Side-chain choices for a minibinder against 7,8-dihydroneopterin aldolase

This site on 7,8-dihydroneopterin aldolase from Bacteroidales poses a problem of mixed chemistry. Leucines and prolines lie among amides, aspartates and exposed backbone groups, spread over a short helix, neighbouring strands and loops. A binder has to cover the nonpolar surface while compensating the polar groups for any water it displaces.

The target sequence was: MKSFIHIDDIRLHACHGVLPQEQLTGNDYIINVRVGYDISRAMYTDDVADTLNYAEVYNIIKEEMNVPSKLIEHVAGRITDHLMASYADITSITLRITKLNPPMGADCNGAGVEITVTRGDA

The starting minibinder, of 74 residues, was: GPEDVVIIVRSRKPAKGRKLVRLANRHAVRAAAKGLTLDEIVEAIADWLRYRLLPGDRAIVRAPSGKPIRVRPA

Structure prediction before any mutation:
């Protein structure tokens, strides 16, 4: 069995970017995360200790998003590294960070990055 | 306060122009919470708009007692 824990459309404000206005007034972001984690034990035990708590995953994402970086690629690296280091049983992470209304003179809703990391591939 | 900053966007896409005004006002509030003065807020929002306006769009940003900043796409 493959299983995942996910959080959809996390809305956060943050000051990532290379432009002064991005660093000062920030941008709105949508983050999506999908974490490979074996939930089979929790399916039997109904015990929160036997699964990955998505509230804790959210708190890590929020913590890293609150530390400015020039590139959202760098933020994505920090989030996935932090999660992998905190939970040995995570098998994979798919993370998508979208900067809404990006400063690029384009008529689009957002621009961003998506990464998938698997334990052992680094 | 930041509600005193006047933001006007002229755009060939009126719905996008209205959205940019809403977002810029939210950023004015955030700048005020960081301790920026109204003049600093006006300049920050003008710069914020410069990189988000479409070709041909124009904007004006001003405080009640300050000179307006005319904004063109970057």
């Amino acid at each position: 069995m493959k299983s995942f824990i996910h959080i959809d459309d996390i809305r956060l404000h943050a000051c990532h970017g290379v432009l002064p206005q991005e660093q000062l007034t920030g941008n709105d972001y949508i983050i999506n995360v999908r974490v490979g984690y074996d939930i089979s034990r929790a399916m039997y035990t109904d015990d929160v200790a036997d699964t990955l708590n998505y509230a804790e995953v959210y708190n890590i994402i929020k913590e890293e998003m609150n530390v400015p970086s020039k590139l959202i690629e760098h933020v994505a690296g920090r989030i996935t590294d932090h999660l992998m280091a905190s939970y040995a049983d995570i098998t994979s992470i798919t993370l998508r960070i979208t900067k809404l209304n990006p400063p690029m003179g384009a008529d689009c809703n957002g621009a961003g990055v998506e990464i998938t990391v698997t334990r052992g591939d680094a | 306060g930041p509600e005193d900053v006047v933001i006007i966007v002229r755009s060939r896409k009126p719905a996008k122009g209205r959205k940019l005004v809403r977002l810029a006002n939210r950023h004015a509030v955030r700048a005020a919470a960081k301790g920026l003065t109204l003049d600093e807020i006006v300049e920050a929002i003008a710069d914020w708009l410069r990189y988000r306006l479409l070709p041909g769009d124009r904007a004006i940003v001003r405080a009640p007692s300050g000179k307006p900043i005319r904004v063109r796409p970057a």

All structures and binding effects described here were inferred by computation, not observed in experiments. The binder faced the site with two helices and adjoining loops. Each candidate was built from, and compared with, the parent sequence, meaning the best design up to that point.

The p.Ala44Val variant, altered in the binder's second helix, was predicted to bind the target better than the starting sequence. Alanine had only grazed target Leu24 and Thr25, whereas valine rested against Leu24, and binder Arg30 gained contact with Thr25. The two extra methyl groups plausibly filled space beside the nonpolar face of the target helix. Val44 was carried forward.

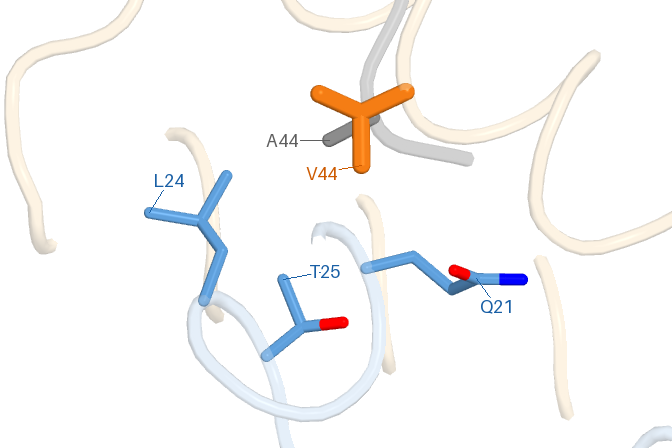
The p.Ala44Val substitution, with the old side chain in gray, the new one in orange, and target Gln21, Leu24 and Thr25 in blue. Throughout, dashed lines are the polar contacts of just the one model drawn; a bond that most other predictions lack is treated as absent in the text.

The p.Tyr51Val variant was expected to bind less tightly than the parent sequence. In the second helix, tyrosine had lain against target Leu19 and Pro103 while its backbone hydrogen-bonded to that of target Met104 and Gly105. Valine kept everything except the Leu19 contact, which suggested that the short side chain covered too little nonpolar surface. Tyr51 stayed.

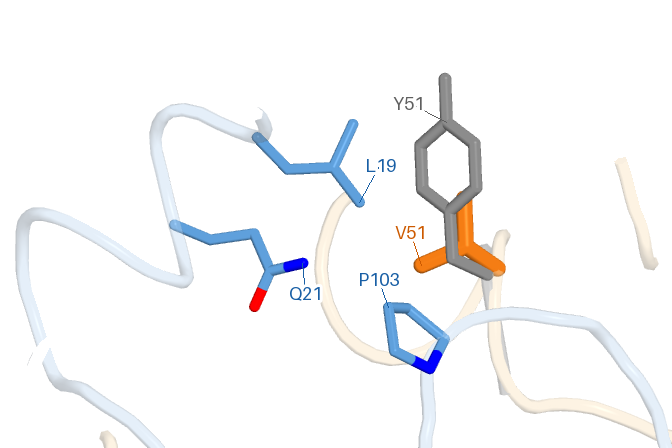
The p.Tyr51Val substitution beside target Leu19, Gln21 and Pro103.

Modelling of p.Arg52Tyr placed it far below the parent sequence. This second-helix arginine had hydrogen-bonded to target Asn27 and the backbone of Asn101, and leaned on Pro103. Tyrosine preserved those interactions and added packing against target Asn101 and Pro102, although binder Lys13 stopped packing against target Asp107. The contacts did not explain so large a drop; arginine's charge or flexibility may have mattered. The substitution was discarded.

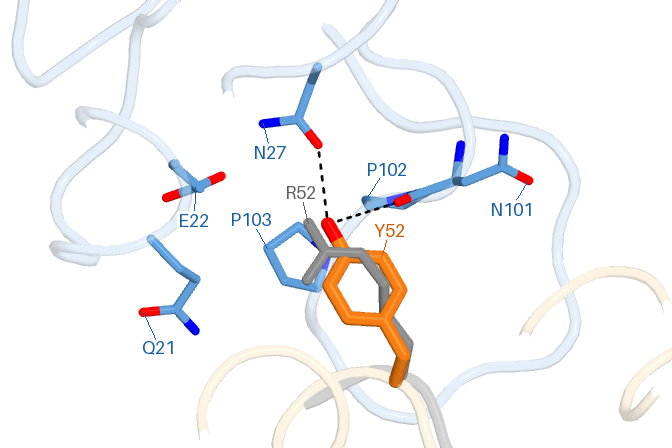
The p.Arg52Tyr substitution with target Asn27, Asn101, Pro102 and Pro103.

The p.Leu23Tyr + p.Asp47Leu candidate was predicted to bind much worse than the parent sequence. In the first helix, Tyr23 met target Asn101 as leucine had. In the second, Leu47 lay against target Gln21, but the hydrogen bond from this position's backbone was gone. Binder His27 also lost its bond to the backbone of target Thr25, and Val44 left target Leu24. The fit along the target helix seemed disturbed, though neither substitution could be blamed alone, and neither was kept.

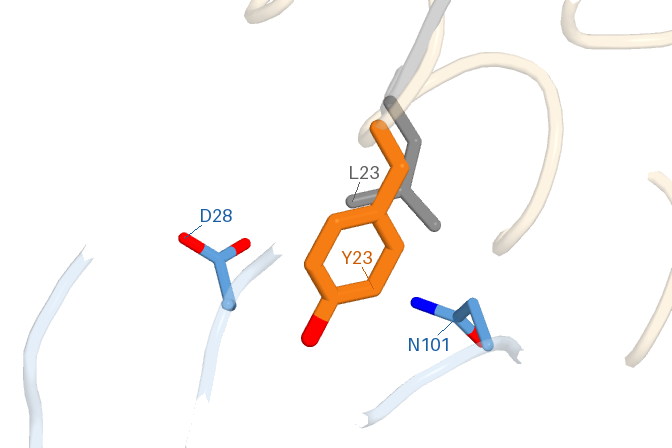
The p.Leu23Tyr substitution near target Asp28 and Asn101.

The p.Trp48Lys + p.Arg52Asp candidate, with both changes in the second helix, was expected to bind far less tightly than the parent sequence. Lys48 maintained tryptophan's contact with target Gln21. Asp52, however, made neither of arginine's hydrogen bonds and only skimmed the target loop around Pro103. A short acid was probably a poor stand-in for a long hydrogen-bond donor, though removing the tryptophan may have contributed. Both were dropped.

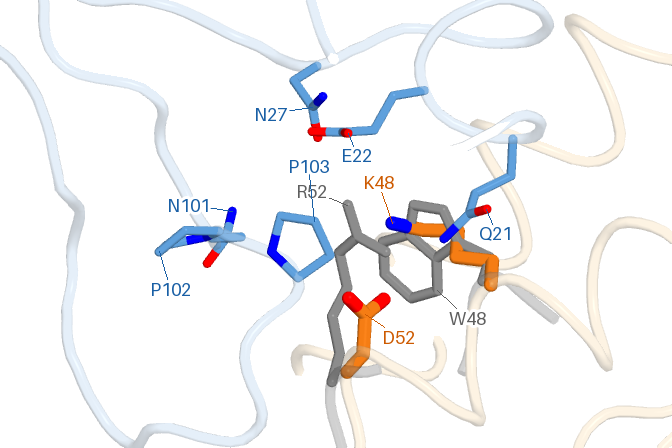
The p.Trp48Lys + p.Arg52Asp substitutions with target Gln21, Asn27, Asn101 and Pro103.

The calculations placed p.His27Asn + p.Arg30Thr above the parent sequence. In the first helix, His27 had hydrogen-bonded to target Thr25, and Arg30 to target His13. Their smaller replacements simply nestled against Thr25, and binder Lys34 lost its packing with target Leu24. The loss of hydrogen bonds offered no obvious reason for a gain, but compact side chains may have been easier to accommodate here. Both substitutions entered the parent sequence, their separate effects unknown.

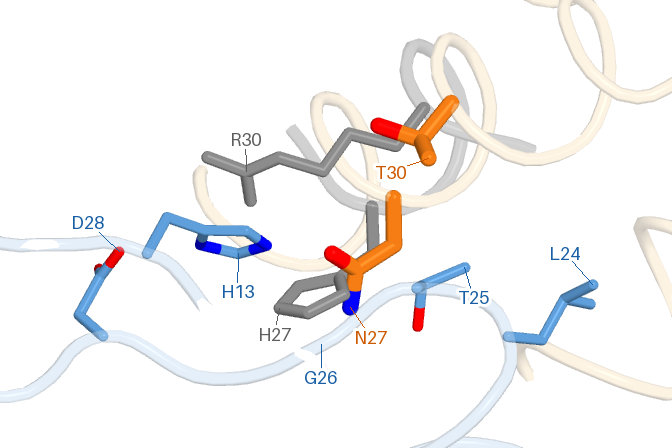
The p.His27Asn + p.Arg30Thr substitutions with target His13, Leu24, Thr25 and Asp28.

On this new background, p.Arg52Tyr was predicted to bind much worse than the parent sequence. The ring again spread over target Asn101, Pro102 and Pro103, and the bond to target Asn27 survived. This time the bond to the Asn101 backbone disappeared, as did the backbone bond from binder Asp47 to target Gln21. Broader packing apparently could not replace what arginine's guanidinium group supplied, and Arg52 remained.

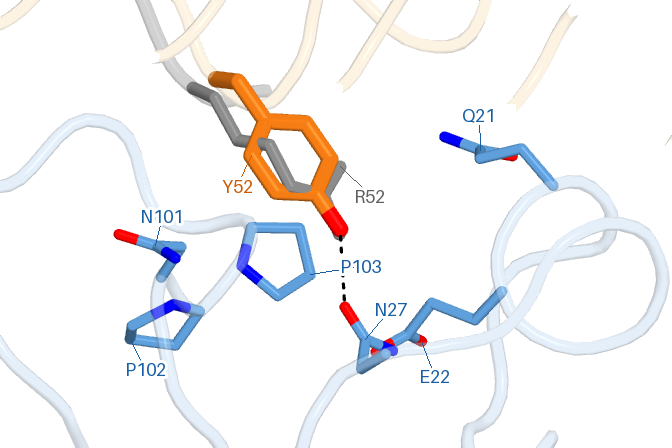
The p.Arg52Tyr substitution among target Gln21, Asn27, Asn101, Pro102 and Pro103.

The p.Lys19Val variant was expected to bind about as well as the parent sequence. Lysine and valine alike made only glancing contact with target Asn101 from the first helix, and a hydrogen bond between binder Asp47 and target Gln21 was lost without evident cost. The position seemed peripheral enough to tolerate quite different chemistry. With no clear gain, Lys19 was retained.

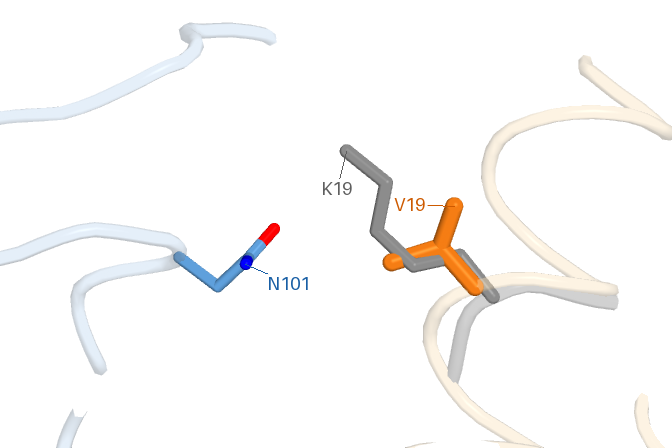
The p.Lys19Val substitution near target Asn101.

Modelling put p.Lys19Gly + p.Ala31Arg far below the parent sequence. Gly19 had no lasting contact with the target. Further along the first helix, Arg31 reached beyond alanine to hydrogen-bond with the backbone of target Leu24 and lie against Thr25, while binder Thr30 and Leu36 lost their packing in that patch. Glycine may have loosened the helix, or arginine may have crowded its neighbours. The pair was set aside.

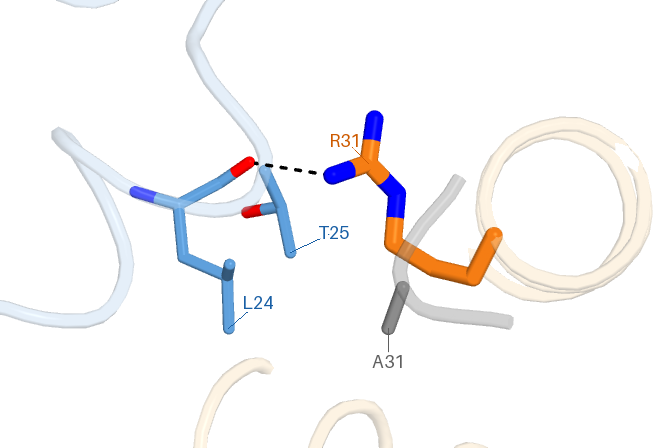
The p.Ala31Arg substitution beside target Leu24 and Thr25.

The p.Asn27Leu + p.Tyr51Asn candidate was predicted to bind much worse than the parent sequence. Binder Leu27 still met target Thr25. Asn51 kept the backbone hydrogen bonds but, like valine earlier, fell short of target Leu19. Binder Asp47 also lost its bonds to target Gln21, and Val44 its contact with target Leu24. Removing the aromatic ring was a plausible part of the cost, and neither substitution was adopted.

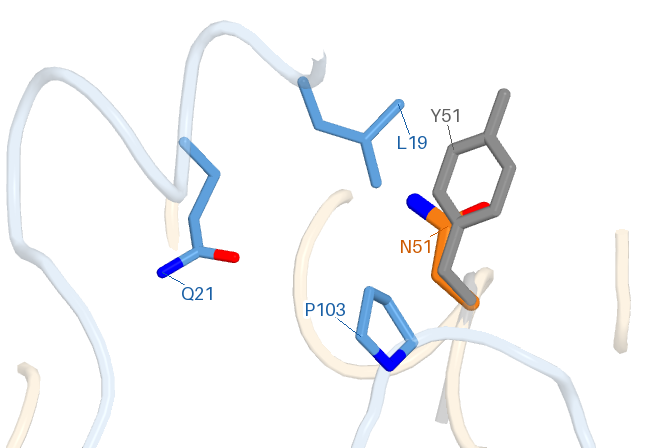
The p.Tyr51Asn substitution with target Leu19, Gln21 and Pro103.

The p.Arg26Val + p.Arg52Met candidate was expected to bind less tightly than the parent sequence. Val26 gave up the first helix's salt bridge to target Asp28. Met52 lay along target Asn101 and Pro103, mimicking arginine's nonpolar stem without its hydrogen bonds. New bonds from binder Asn27 to target Gln21 and Thr25 apparently did not make up the difference, so both arginines stayed.

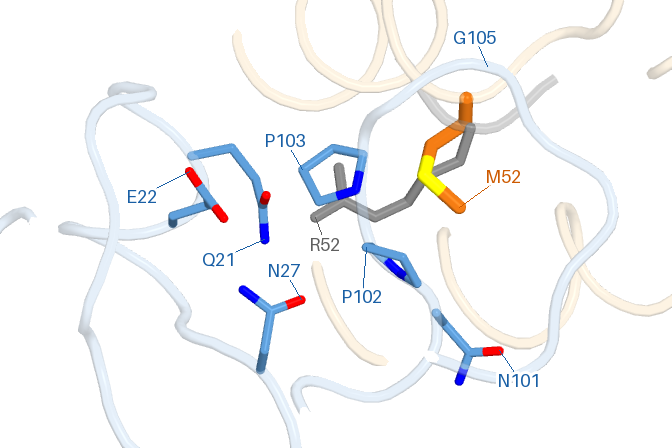
The p.Arg52Met substitution with target Asn27, Asn101, Pro103 and Gly105.

The calculations ranked p.Arg52Glu far below the parent sequence. No reliable arrangement of the complex emerged, so new contacts could not be read. Glutamate reversed the charge and could not donate the side-chain hydrogen bonds that arginine had offered target Asn27 and the Asn101 backbone, a likely reason for the drop. It was not carried forward.

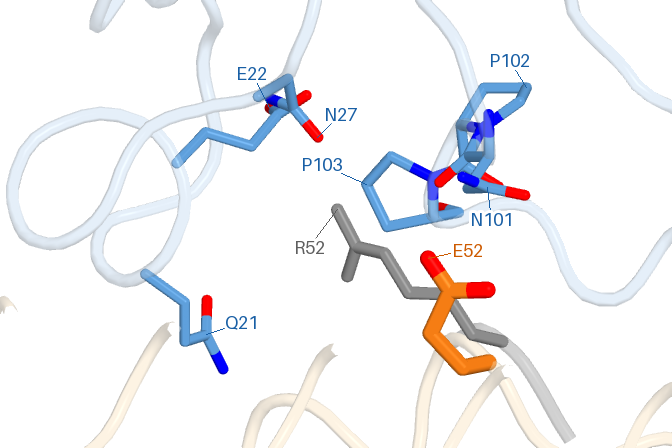
The p.Arg52Glu substitution with target Glu22, Asn27, Asn101 and Pro103.

The p.Asp47Gln + p.Arg52Lys candidate was predicted to bind much worse than the parent sequence. Its placement was also too uncertain to show what became of the bonds to target Gln21, Asn27 and Asn101. Lysine preserved the positive charge but lacked arginine's flat array of donors, hinting that charge alone was insufficient, although the change at binder position 47 confounded that reading. Both were discarded.

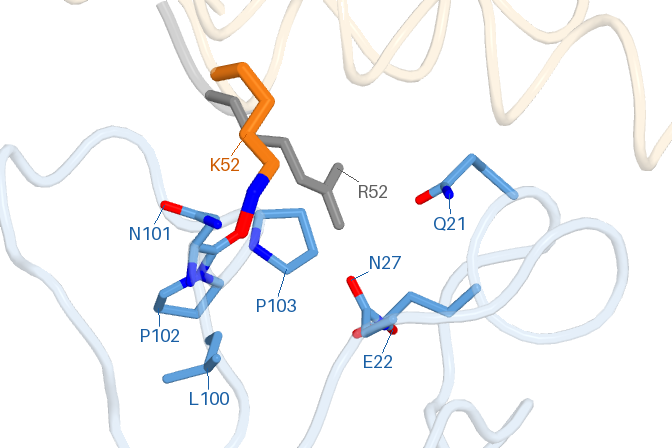
The p.Arg52Lys substitution with target Gln21, Asn27, Asn101 and Pro103.

The p.Lys16Tyr + p.Ala31Leu candidate was expected to bind more tightly than the parent sequence. Both original residues, toward opposite ends of the first helix, had scarcely reached the target. Tyr16 now hydrogen-bonded to the backbone of target Ala106 and rested on Asp107, while Leu31 covered target Leu24 and Thr25. Binder Thr30 and Leu36 lost their packing there, but Val44 gained contact with target Gln21, and Arg52 with target Pro102. Filling two underused positions probably helped, though their shares could not be separated. Both substitutions joined the parent sequence.

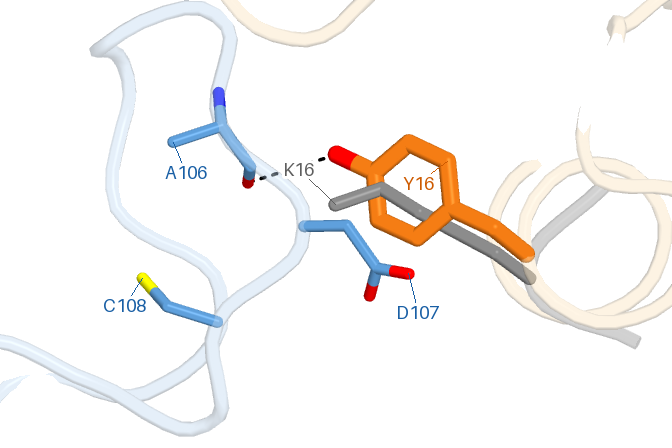
The p.Lys16Tyr substitution beside target Ala106, Asp107 and Cys108.

Modelling placed p.Leu23Tyr + p.Leu31Lys far below the parent sequence. Tyr23 kept the contact with target Asn101, but Lys31 held only target Thr25 and let go of Leu24. The salt bridge from binder Arg26 to target Asp28 also vanished, although Lys19 gained a bond to the backbone of target Cys108. A charge beside the nonpolar patch, extra bulk at position 23, or both could have been responsible. The two leucines were retained.

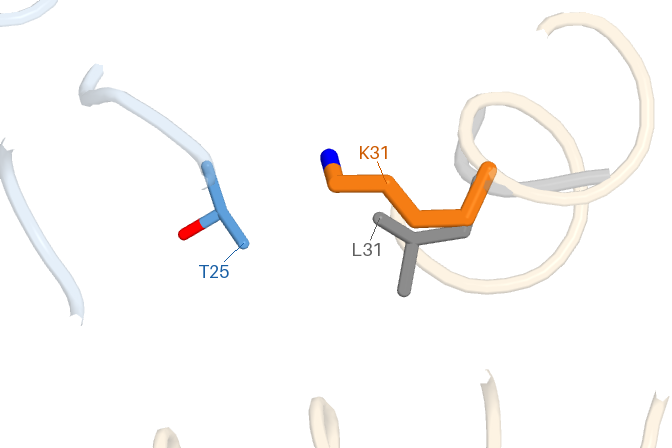
The p.Leu31Lys substitution near target Thr25, with the old binder superimposed on the new pose.

The p.Leu23Thr + p.Tyr51Glu candidate was predicted to bind much worse than the parent sequence. Thr23 traded packing against target Asn101 for a hydrogen bond. Glu51 kept the backbone bonds and touched both target Leu19 and Pro103, so reach alone did not account for the result. Placing a carboxylate against nonpolar residues may have been costly, as may the loss of a bond between binder Asp47 and target Gln21. Neither change was kept.

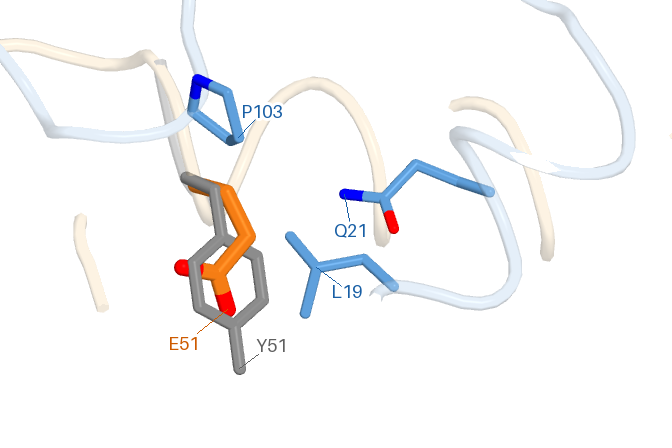
The p.Tyr51Glu substitution with target Leu19, Gln21 and Pro103.

The p.Tyr16Trp + p.Tyr51Trp candidate was expected to bind less tightly than the parent sequence. Trp16 lay over target Ala106 and Asp107 without tyrosine's hydrogen bond to the Ala106 backbone. Trp51 reproduced its predecessor's contacts, while binder Arg52 slipped off target Pro102. The missing bond or a poorer fit of the larger rings might have explained the decline, and both tyrosines stayed.

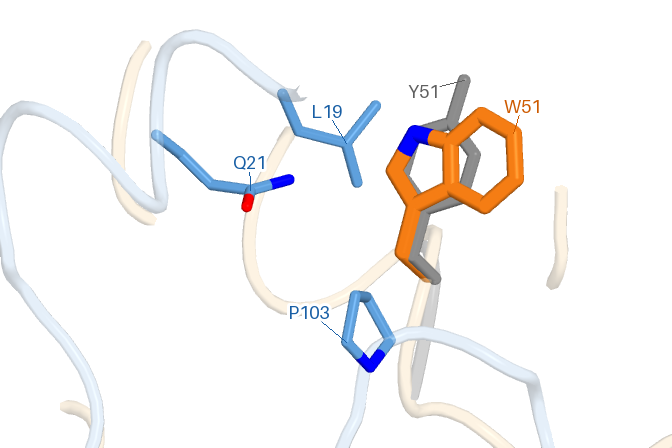
The p.Tyr51Trp substitution beside target Leu19, Gln21 and Pro103.

The calculations put p.Arg26Pro + p.Asp47Gln below the parent sequence. Pro26 lost the salt bridge to target Asp28 and, having no backbone amide hydrogen, may have strained the first helix. Gln47 touched target Gln21 without the hydrogen bonds that aspartate had made. Either polar loss could have mattered, and the pair was dropped.

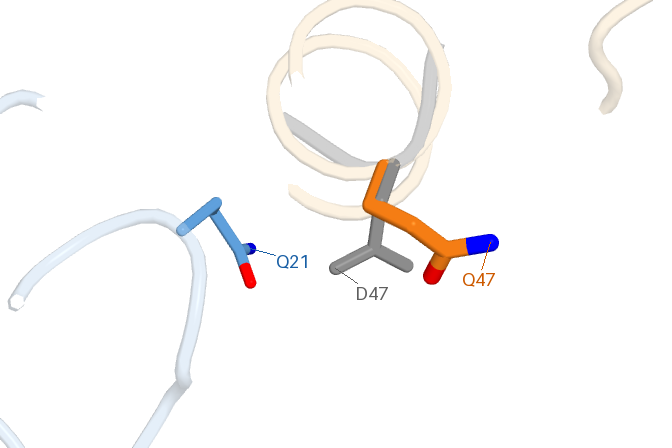
The p.Asp47Gln substitution next to target Gln21.

The p.Arg26Glu + p.Thr30Ser candidate was predicted to bind worse than the parent sequence. Neither new residue stayed in contact with the target. Since binder Thr30 had only brushed target Leu24 and Thr25, the likelier cause was exchanging the salt-bridge partner of target Asp28 for another acid, though that change was not tested alone. The parent sequence was left unchanged.

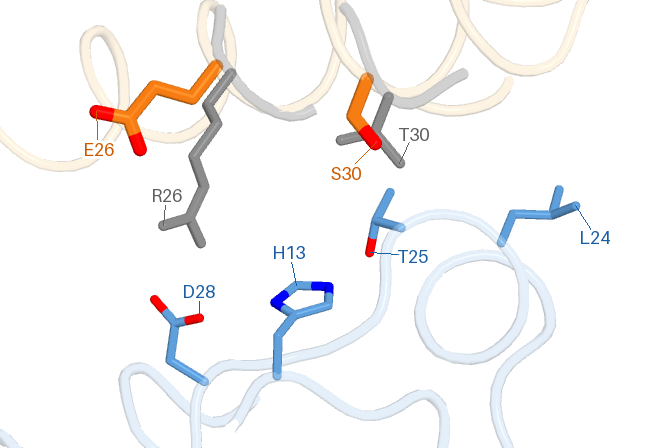
The p.Arg26Glu + p.Thr30Ser substitutions with target His13, Leu24, Thr25 and Asp28.

The best design of the series carried p.Lys16Tyr + p.His27Asn + p.Arg30Thr + p.Ala31Leu + p.Ala44Val. It was predicted to bind far better than the starting sequence, and its interface was modelled with confidence.

Its sequence was: GPEDVVIIVRSRKPAYGRKLVRLANRNAVTLAAKGLTLDEIVEVIADWLRYRLLPGDRAIVRAPSGKPIRVRPA

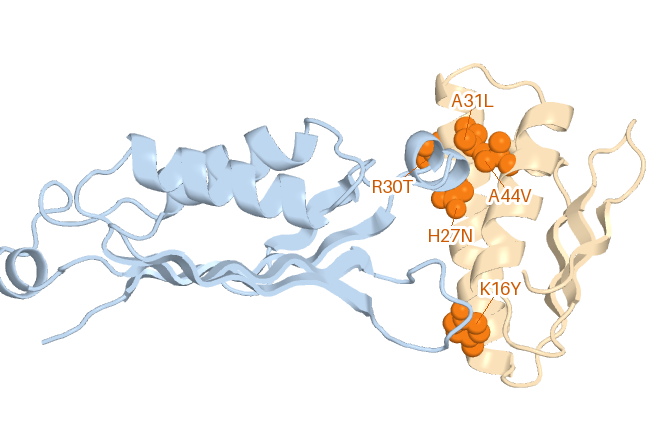
The whole final complex, with the target in pale blue, the binder in pale orange and the side chains that differ from the start as orange spheres.

For a binder to this target, the predictions most clearly favored arginine at position 52, hydrogen-bonded to target Asn27 and the Asn101 backbone and lying across Pro102 and Pro103. Tyrosine or glutamate there was very costly on its own, and every pair that removed the arginine also fell behind. Beside it they favored Tyr51, spanning target Leu19 and Pro103 while its backbone bonded to Met104 and Gly105. Valine was a poorer choice, and pairs containing asparagine, glutamate or tryptophan at that position ranked lower too.

Around target Leu24 and Thr25, the predictions favored moderately sized nonpolar side chains at binder positions 44 and 31, with compact neutral ones at 27 and 30. At the target loop they favored binder Tyr16, able both to bond to the Ala106 backbone and to cover Asp107. Of these gains, only that of Val44 was isolated. Paired substitutions also supported keeping binder Arg26 opposite target Asp28, Asp47 at target Gln21, and Leu23 against target Asn101. On that less certain evidence, the predictions argued against long positive side chains at binder position 31, tyrosine at 23, and glycine or proline within the first helix.